# Fitting a minibinder to a LAGLIDADG domain protein

A protein surface that mixes oily side chains with charged ones poses a double problem. A binder must cover the nonpolar parts without stranding a charge away from water or from a partner. The target here, a homing endonuclease LAGLIDADG domain-containing protein from the TACK group, offered such a surface across its helices and loops, and the binder was a 75-residue helical miniprotein. All structures were computed, and every verdict on binding came from a prediction about the interface, not from an experiment.

Target sequence: MKKFSVLDAKKVLYSILNGELDRKKGLEKLASIKTKNKVLKGYIFGVTSILDKKYKRYSFNVDNANLKDLKRLEKIMSELGNNRFLSDFEKGYFLSWKDYLQYILRKLGRGIYNQ

Starting binder: MSQEEKDKKKIEEFLKERNKYRKELKEAMKEELDEEEIEEKIPPLPILYFRLFLSYLFGNPFGVNPEELEELLEE

The predicted pose of the binder on its target:
């Protein structure tokens, strides 16, 4: 039996962002995951901070960020998500934000080519 | 120096200060909280400090409100 992984949580995040999975259902699924894997716990918390308004204080408002800042932020989140001096929870949190920013950057690139 | 190199140096400086602060906080919390309570409370608090740090690094608040952090510390 496969355990729920960070990759599985990433799939839930992208499914919600693509409109393929209901936001509330996706967040409830992630909240139901019981794990001792602190990277996964941090990742789920990060996804929650991205998608749930109740967790806004743990989030970054990037709606008005320009492309240069989005790219810079993505690189910083990626560095933090792989930084050996951070806790596993912190690594998970920043990995979720890196994946979210990568999604945004990819979508902005496609938007340039006609809708 | 490239912006990436500048950012990495500032991140290293912040992590040194954060690690010192985190160590002091863990010692203080052990005096008042058991280890289970410490683990549940510590991870979210450092995230708030990272939000503040990144907002200053970019000169962009990203919706950060310093009063929110002050309010949480008073709890």
């Amino acid at each position: 039996m496969k355990k729920f992984s960070v990759l599985d949580a990433k799939k839930v995040l992208y499914s919600i962002l693509n409109g393929e999975l209901d936001r509330k259902k996706g967040l409830e699924k992630l909240a139901s995951i019981k794990t001792k894997n602190k990277v996964l716990k941090g990742y789920i918390f990060g996804v929650t901070s991205i998608l749930d308004k109740k967790y806004k204080r743990y989030s970054f408002n990037v709606d008005n960020a320009n492309l240069k800042d989005l790219k810079r932020l993505e690189k910083i989140m990626s560095e933090l998500g792989n930084n050996r001096f951070l806790s596993d929870f912190e690594k998970g949190y920043f990995l979720s934000w890196k994946d979210y920013l990568q999604y945004i950057l990819r979508k902005l690139g496609r938007g340039i080519y006609n809708q | 120096m490239s912006q990436e190199e500048k950012d990495k140096k500032k991140i290293e400086e912040f992590l040194k200060e954060r690690n010192k602060y985190r160590k002091e906080l863990k010692e203080a919390m052990k005096e008042e909280l058991d280890e289970e309570e410490i683990e549940e409370k510590i991870p979210p608090l450092p995230i708030l400090y990272f939000r503040l740090f990144l907002s200053y690094l970019f000169g962009n608040p990203f919706g950060v409100n310093p009063e929110e952090l002050e309010e949480l510390l008073e709890e």

In the starting model, the binder's helix 1 ran past target Arg72, Lys75 and Ile76 toward Phe85. Helix 2 and the following loop lay against target residues 57–62 and nearby helices. Each candidate carried swaps in the binder alone and was compared with the running best, initially the starting design.

## Helix 2 and the facing loops

The candidate Asp7→Asn/Leu48→Phe/Arg51→Asp/Phe62→Leu was predicted to bind worse. Binder Asp7 had formed a salt bridge with target Arg72, Leu48 and Arg51 had lain along the target loop around Tyr58, and Phe62 had touched target Phe60 and Val62. The new complex could not be modelled reliably, and any of the four swaps might have been responsible.

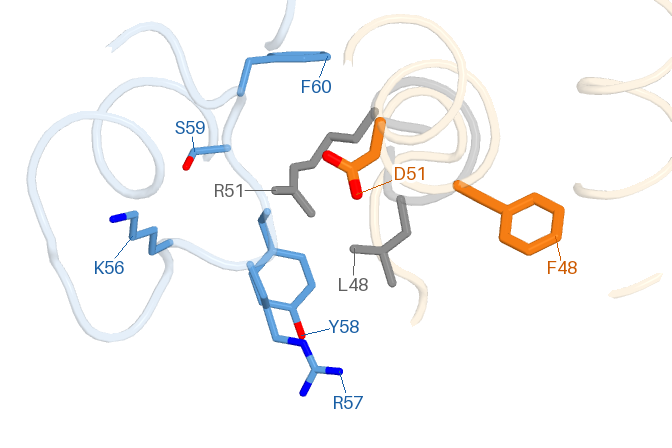
Arg51→Asp and Leu48→Phe beside target residues 56–60, with old side chains gray, new ones orange and target residues blue. These views use one predicted model apiece and draw its polar contacts as dashes; the description keeps to bonds found in a majority of the models.

With Pro43→Ser/Phe50→Met/Arg51→Met/Asn60→Arg, the design was predicted to bind better. Binder Ser43 still touched target Phe89, and Met50 retained target Leu80 and Phe94 while losing Leu86. Binder Met51 gave up arginine's hydrogen bonds to the target backbone but stayed against Tyr58, Ser59 and Phe60, aromatic-rich surroundings that plausibly suited an uncharged chain. Binder Arg60 added a salt bridge to target Asp69, and helix 1 gained contacts with target Phe85. No swap could be credited alone; all four entered the running best.

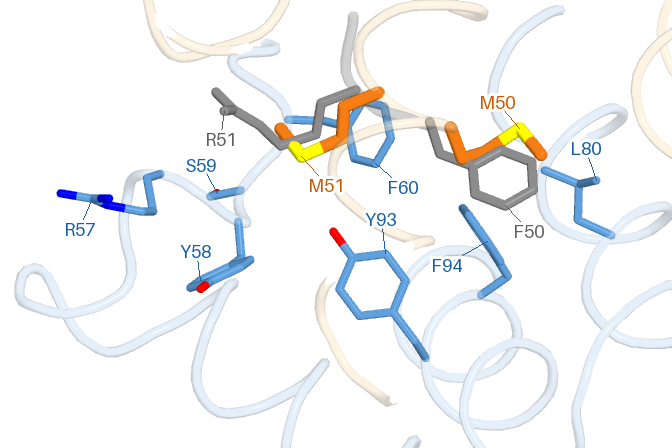
Arg51→Met and Phe50→Met with target Tyr58, Phe60, Leu80, Phe94 and their neighbours.

Predicted binding stayed about the same after Lys16→Glu/Arg60→Glu. Binder residue 16, in helix 1, touched target Phe85 with either charge. Reversing the charge at binder loop position 60 removed the bridge to target Asp69, suggesting that this pair was dispensable, although contacts gained elsewhere might have compensated. Neither swap was kept.

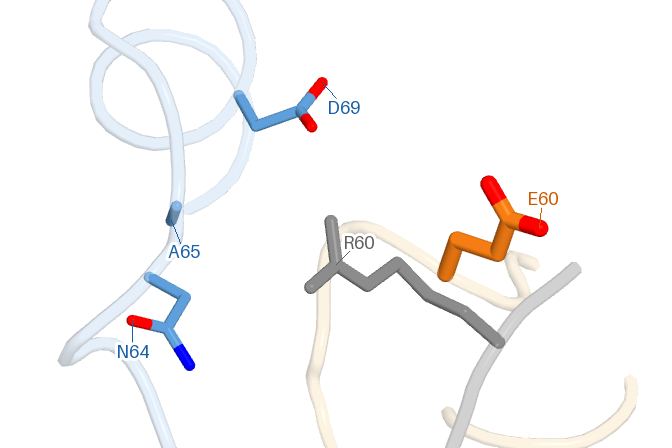
Arg60→Glu near target Asn64, Ala65 and Asp69.

## The surface around target Ile76

Ile11→Arg/Glu39→Asp was predicted to bind far worse and gave no dependable model of the complex. Binder Ile11, in helix 1, had rested against target Ile76, whereas Glu39, in helix 2, had no consistent partner. A long, charged side chain at a hydrocarbon contact was the likelier cause, though it was not tested alone.

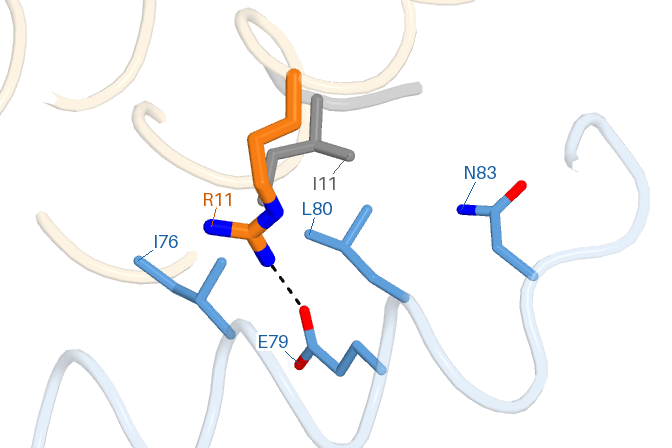
Ile11→Arg beside target Ile76, Glu79, Leu80 and Asn83.

The next candidate, Ile11→Thr/Leu48→Arg/Phe58→Ala/Phe62→Tyr, was also predicted to bind far worse. Binder Ile11 and Phe58 had shared target Ile76, Leu48 had met target Tyr58, and Phe62 had lain against target Phe60 and Leu73. Each swap either shrank a nonpolar side chain or added polarity, but the resulting pose was too uncertain to apportion the loss.

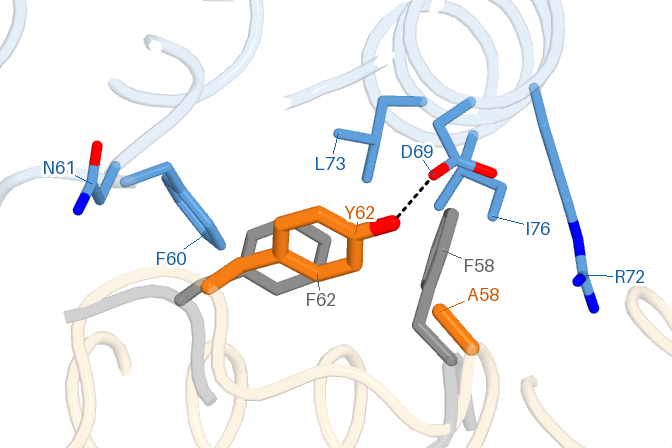
Phe62→Tyr and Phe58→Ala with target Phe60, Asn61, Asp69, Arg72, Leu73 and Ile76.

On its own, Phe58→Tyr was predicted to bind far worse. This binder ring, in helix 2, had nestled among target Asp69, Arg72, Leu73 and Ile76, and adding one hydroxyl left no trustworthy pose. The site probably lacked either room for the oxygen or a well-placed hydrogen-bond partner to repay its removal from water.

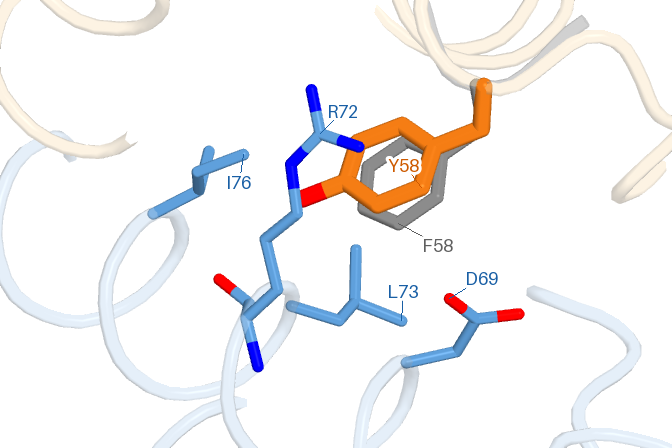
Phe58→Tyr among target Asp69, Arg72, Leu73 and Ile76.

## Helix 1 and the adjoining contacts

Glu4→Tyr/Lys8→Asn/Leu15→Asn/Asn19→Val left predicted binding essentially unchanged. Binder Tyr4 touched target Lys75 without the former salt bridge, and residue 8 still only grazed target Glu79. Binder Asn15 lost target Asn83 and Leu86 but kept Phe85, while Val19 touched that ring without asparagine's hydrogen bond to its backbone. These positions appeared tolerant, perhaps helped by a new bridge from binder Glu12 to target Arg84. The running best stood.

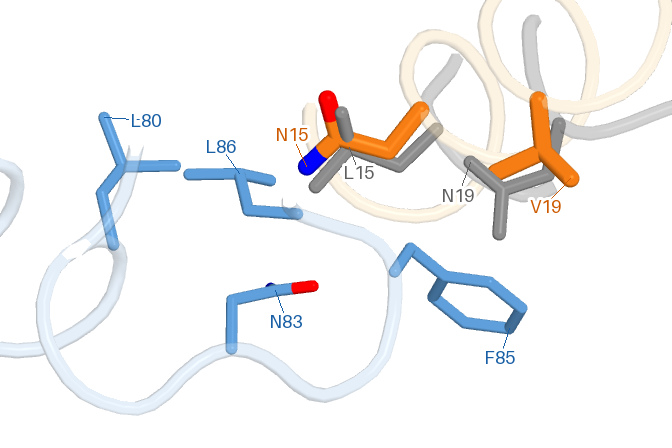
Leu15→Asn and Asn19→Val near target Leu80, Asn83, Phe85 and Leu86.

The lone swap Asp7→Leu gave a candidate predicted to bind far worse, with no reliable placement on the target. Binder Asp7 had paired with target Arg72 while touching Ile76. Leucine could offer hydrocarbon to the isoleucine but no countercharge to the arginine, so the lost salt bridge was a likely explanation.

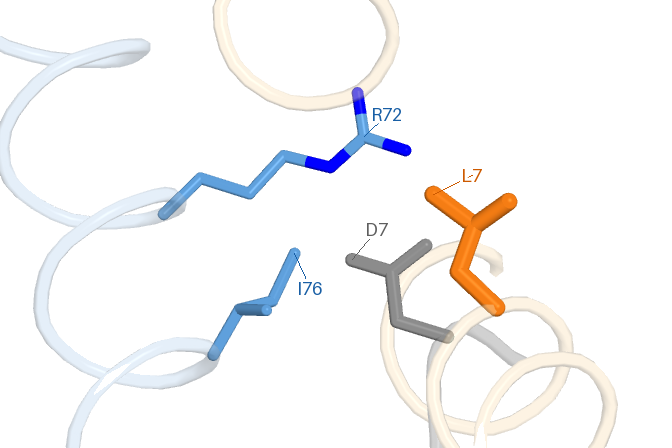
Asp7→Leu, laid onto the earlier design's pose, beside target Arg72 and Ile76.

For Arg22→Asn/Pro44→Trp/Leu54→Tyr/Arg60→Ser, the prediction was far worse binding and an unresolved pose. Binder Arg22 and Arg60 had bridged to target Glu90 and Asp69. In helix 2, binder Pro44 had touched target Phe45 and Tyr58, and Leu54 had met target Phe60. Since position 60 had already tolerated losing its bridge, suspicion fell more on the two bulky rings or the loss of Arg22.

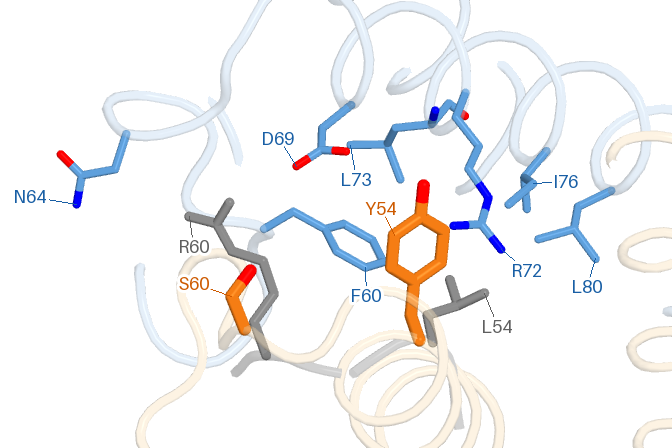
Leu54→Tyr and Arg60→Ser with target Phe60, Asp69, Leu73, Ile76 and nearby residues.

Asp7→Pro/Glu12→Ile/Leu15→Asn/Ile47→Met was likewise predicted to bind far worse, and its contacts could not be assigned. Binder Glu12 and Leu15 had touched target Phe85, and Ile47 had sat among target Phe45, Phe89 and Tyr93. Asn15 had been tolerated earlier. Proline at binder position 7 was a stronger suspect, since it removed the countercharge for target Arg72 and could disrupt helix 1.

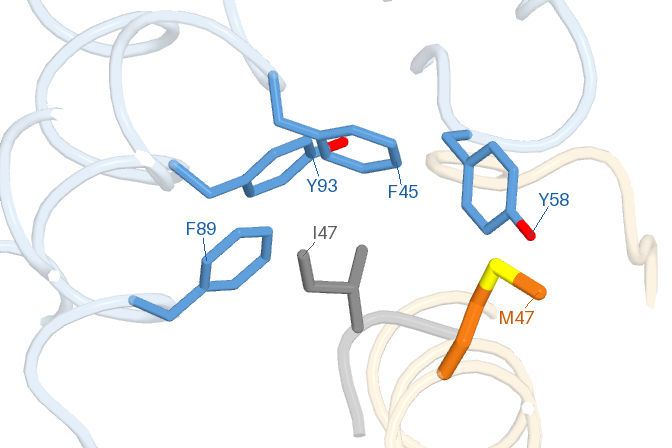
Ile47→Met, laid onto the earlier design's pose, with target Phe45, Tyr58, Phe89 and Tyr93.

## The loops bearing target Phe85 and Phe60

The candidate Asn19→Tyr/Leu72→Gln was predicted to bind about as well as the running best and was not retained. Like valine, binder Tyr19 touched target Phe85 without the backbone hydrogen bond. Binder residue 72, in helix 3, only brushed target Arg57 before and after. Both positions seemed peripheral enough to accept different chemistry.

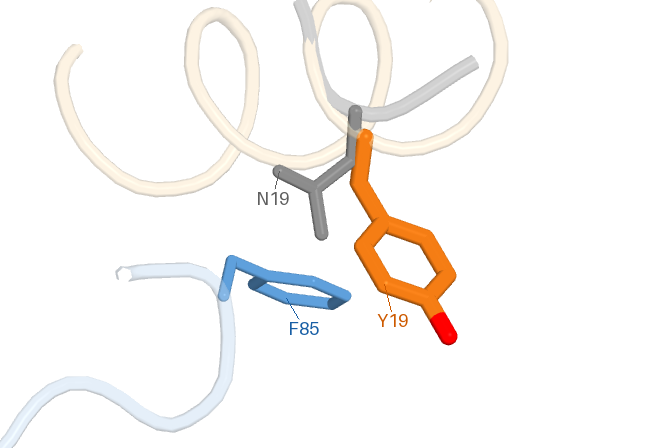
Asn19→Tyr beside target Phe85.

Phe62→His by itself was predicted to bind far worse, leaving the binding mode uncertain. Binder Phe62 had set its ring against target Phe60 and Leu73 while its backbone hydrogen-bonded to that of target Asn61. Histidine has the same backbone groups, so its smaller, more polar ring was probably a poor match for those oily neighbours.

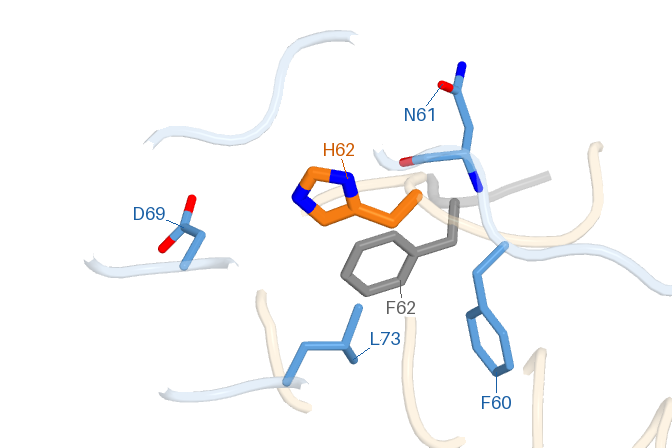
Phe62→His with target Phe60, Asn61, Asp69 and Leu73.

Worse binding was predicted for Pro44→Phe/Met51→Tyr. Binder Pro44 and Met51 had both touched target Tyr58, with the methionine extending along Ser59 and Phe60. Two rigid rings might have crowded this loop, but no credible pose emerged to confirm that or to separate their effects.

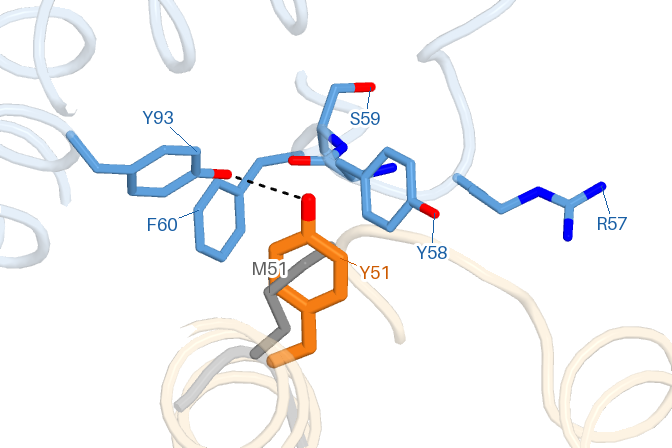
Met51→Tyr beside target Arg57, Tyr58, Ser59, Phe60 and Tyr93.

The single swap Asn19→Asp was predicted to bind better and became part of the running best. Binder Asp19 kept its contact with target Phe85 and lost the backbone hydrogen bond, just as valine and tyrosine had. The contacts therefore did not explain the gain, although a longer-range attraction to target Arg84 was conceivable.

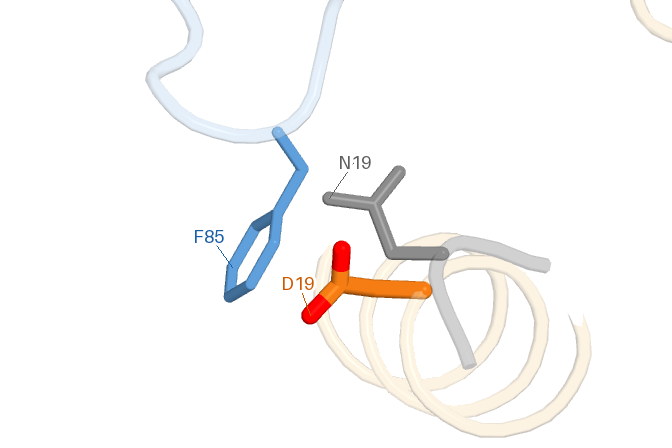
Asn19→Asp beside target Phe85.

## The aromatic patch and its borders

Glu12→Leu/Ile47→Val was predicted to bind worse. Binder Glu12, by then bridged to target Arg84, gave way to a leucine touching target Phe85. Binder Val47, one carbon shorter than isoleucine, kept target Tyr93 but no longer reached Phe89. Either the missing charge pair or the reduced cover of the aromatic patch could have caused the decline.

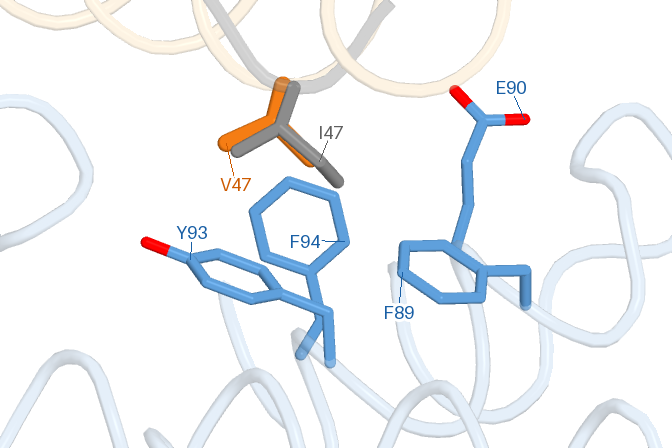
Ile47→Val with target Phe89, Glu90, Tyr93 and Phe94.

With Glu12→Asp/Glu39→Asp/Pro44→His/Phe62→Asn, the design was predicted to bind far worse and could not be placed with confidence. The shortened binder acids had been paired with target Arg84 and Lys38, and Pro44 had touched target Phe45 and Tyr58. Given the histidine result, polar Asn62 facing target Phe60 and Leu73 might have been enough to cause the loss.

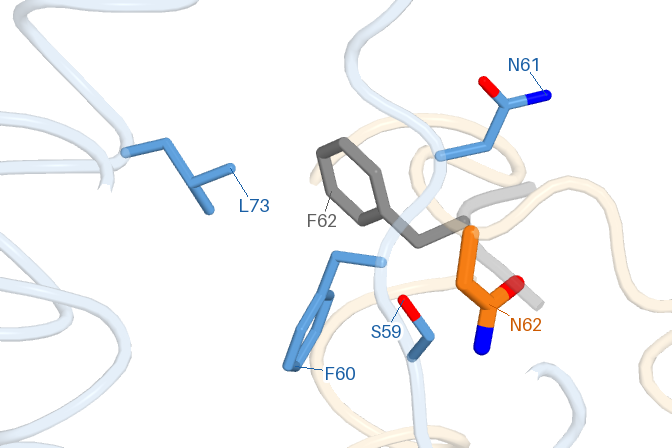
Phe62→Asn near target Ser59, Phe60, Asn61 and Leu73.

The helix 2 pair Pro46→Met/Met50→Ile was predicted to bind far better and was carried forward. Binder Met46 made less contact with target Glu90 than proline had. Binder Ile50 kept target Phe94 and exchanged Leu80 for Leu86. Meanwhile, binder Ile47 gained target Phe94 and Leu48 regained target Arg57, though Pro44 lost target Phe45. Removing a proline might have relaxed the helix, and branched isoleucine might have fitted more snugly; the two effects were not separated.

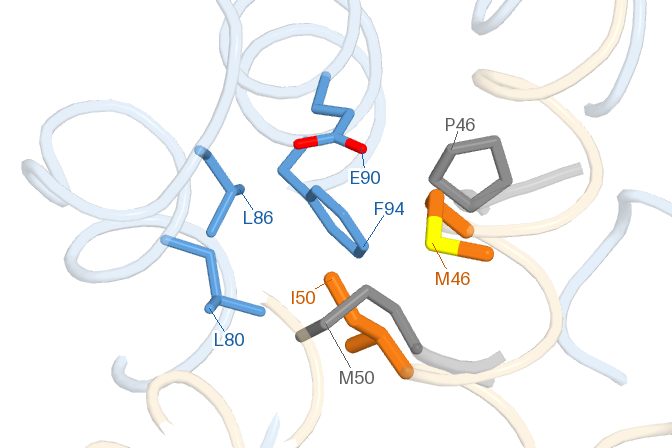
Met50→Ile and Pro46→Met with target Leu80, Leu86, Glu90 and Phe94.

## What the target asked of a binder

That candidate was the overall best. It carried Asn19→Asp/Pro43→Ser/Pro46→Met/Phe50→Ile/Arg51→Met/Asn60→Arg, had a confidently modelled interface and was predicted to bind far better than the start.

Final binder: MSQEEKDKKKIEEFLKERDKYRKELKEAMKEELDEEEIEEKISPLMILYIMLFLSYLFGRPFGVNPEELEELLEE

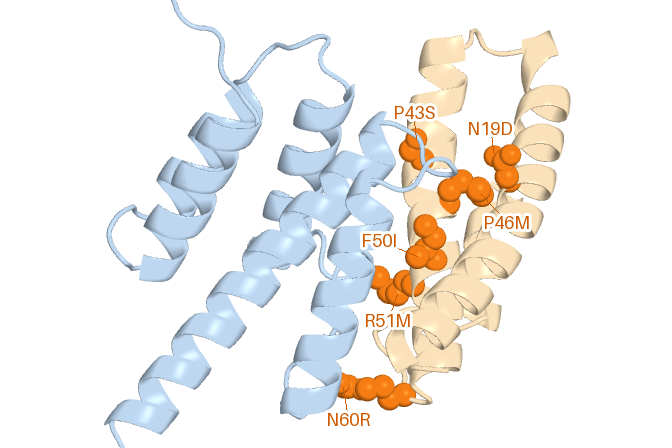
The final complex, with the target pale blue, the binder pale orange and side chains differing from the start shown as orange spheres.

The predictions most clearly favored three binder residues, each costly to replace in a single swap: Asp7 opposite target Arg72, Phe58 against target Leu73 and Ile76, and Phe62 against target Phe60 and Leu73. The first site appeared to need a negative charge, and the other two a fully nonpolar ring.

On weaker evidence from combined swaps, they favored aliphatic side chains around these anchors: binder Ile11 at target Ile76, Ile47 and Ile50 in the patch around target Phe94, and Leu48, Met51 and Leu54 along the target's Tyr58–Phe60 loop. Methionine in place of proline at binder position 46 accompanied the large predicted gain. Toward the edge, aspartate was preferred at binder position 19, and Glu12 seemed worth keeping for target Arg84, while binder positions 4, 8, 15, 16, 60 and 72 accepted substitutes.

The predictions argued against removing the charge at binder position 7 or adding polarity at 58 and 62. More tentatively, they disfavored polar residues at 11, a shorter side chain at 47, and aromatic rings at 44, 51 and 54.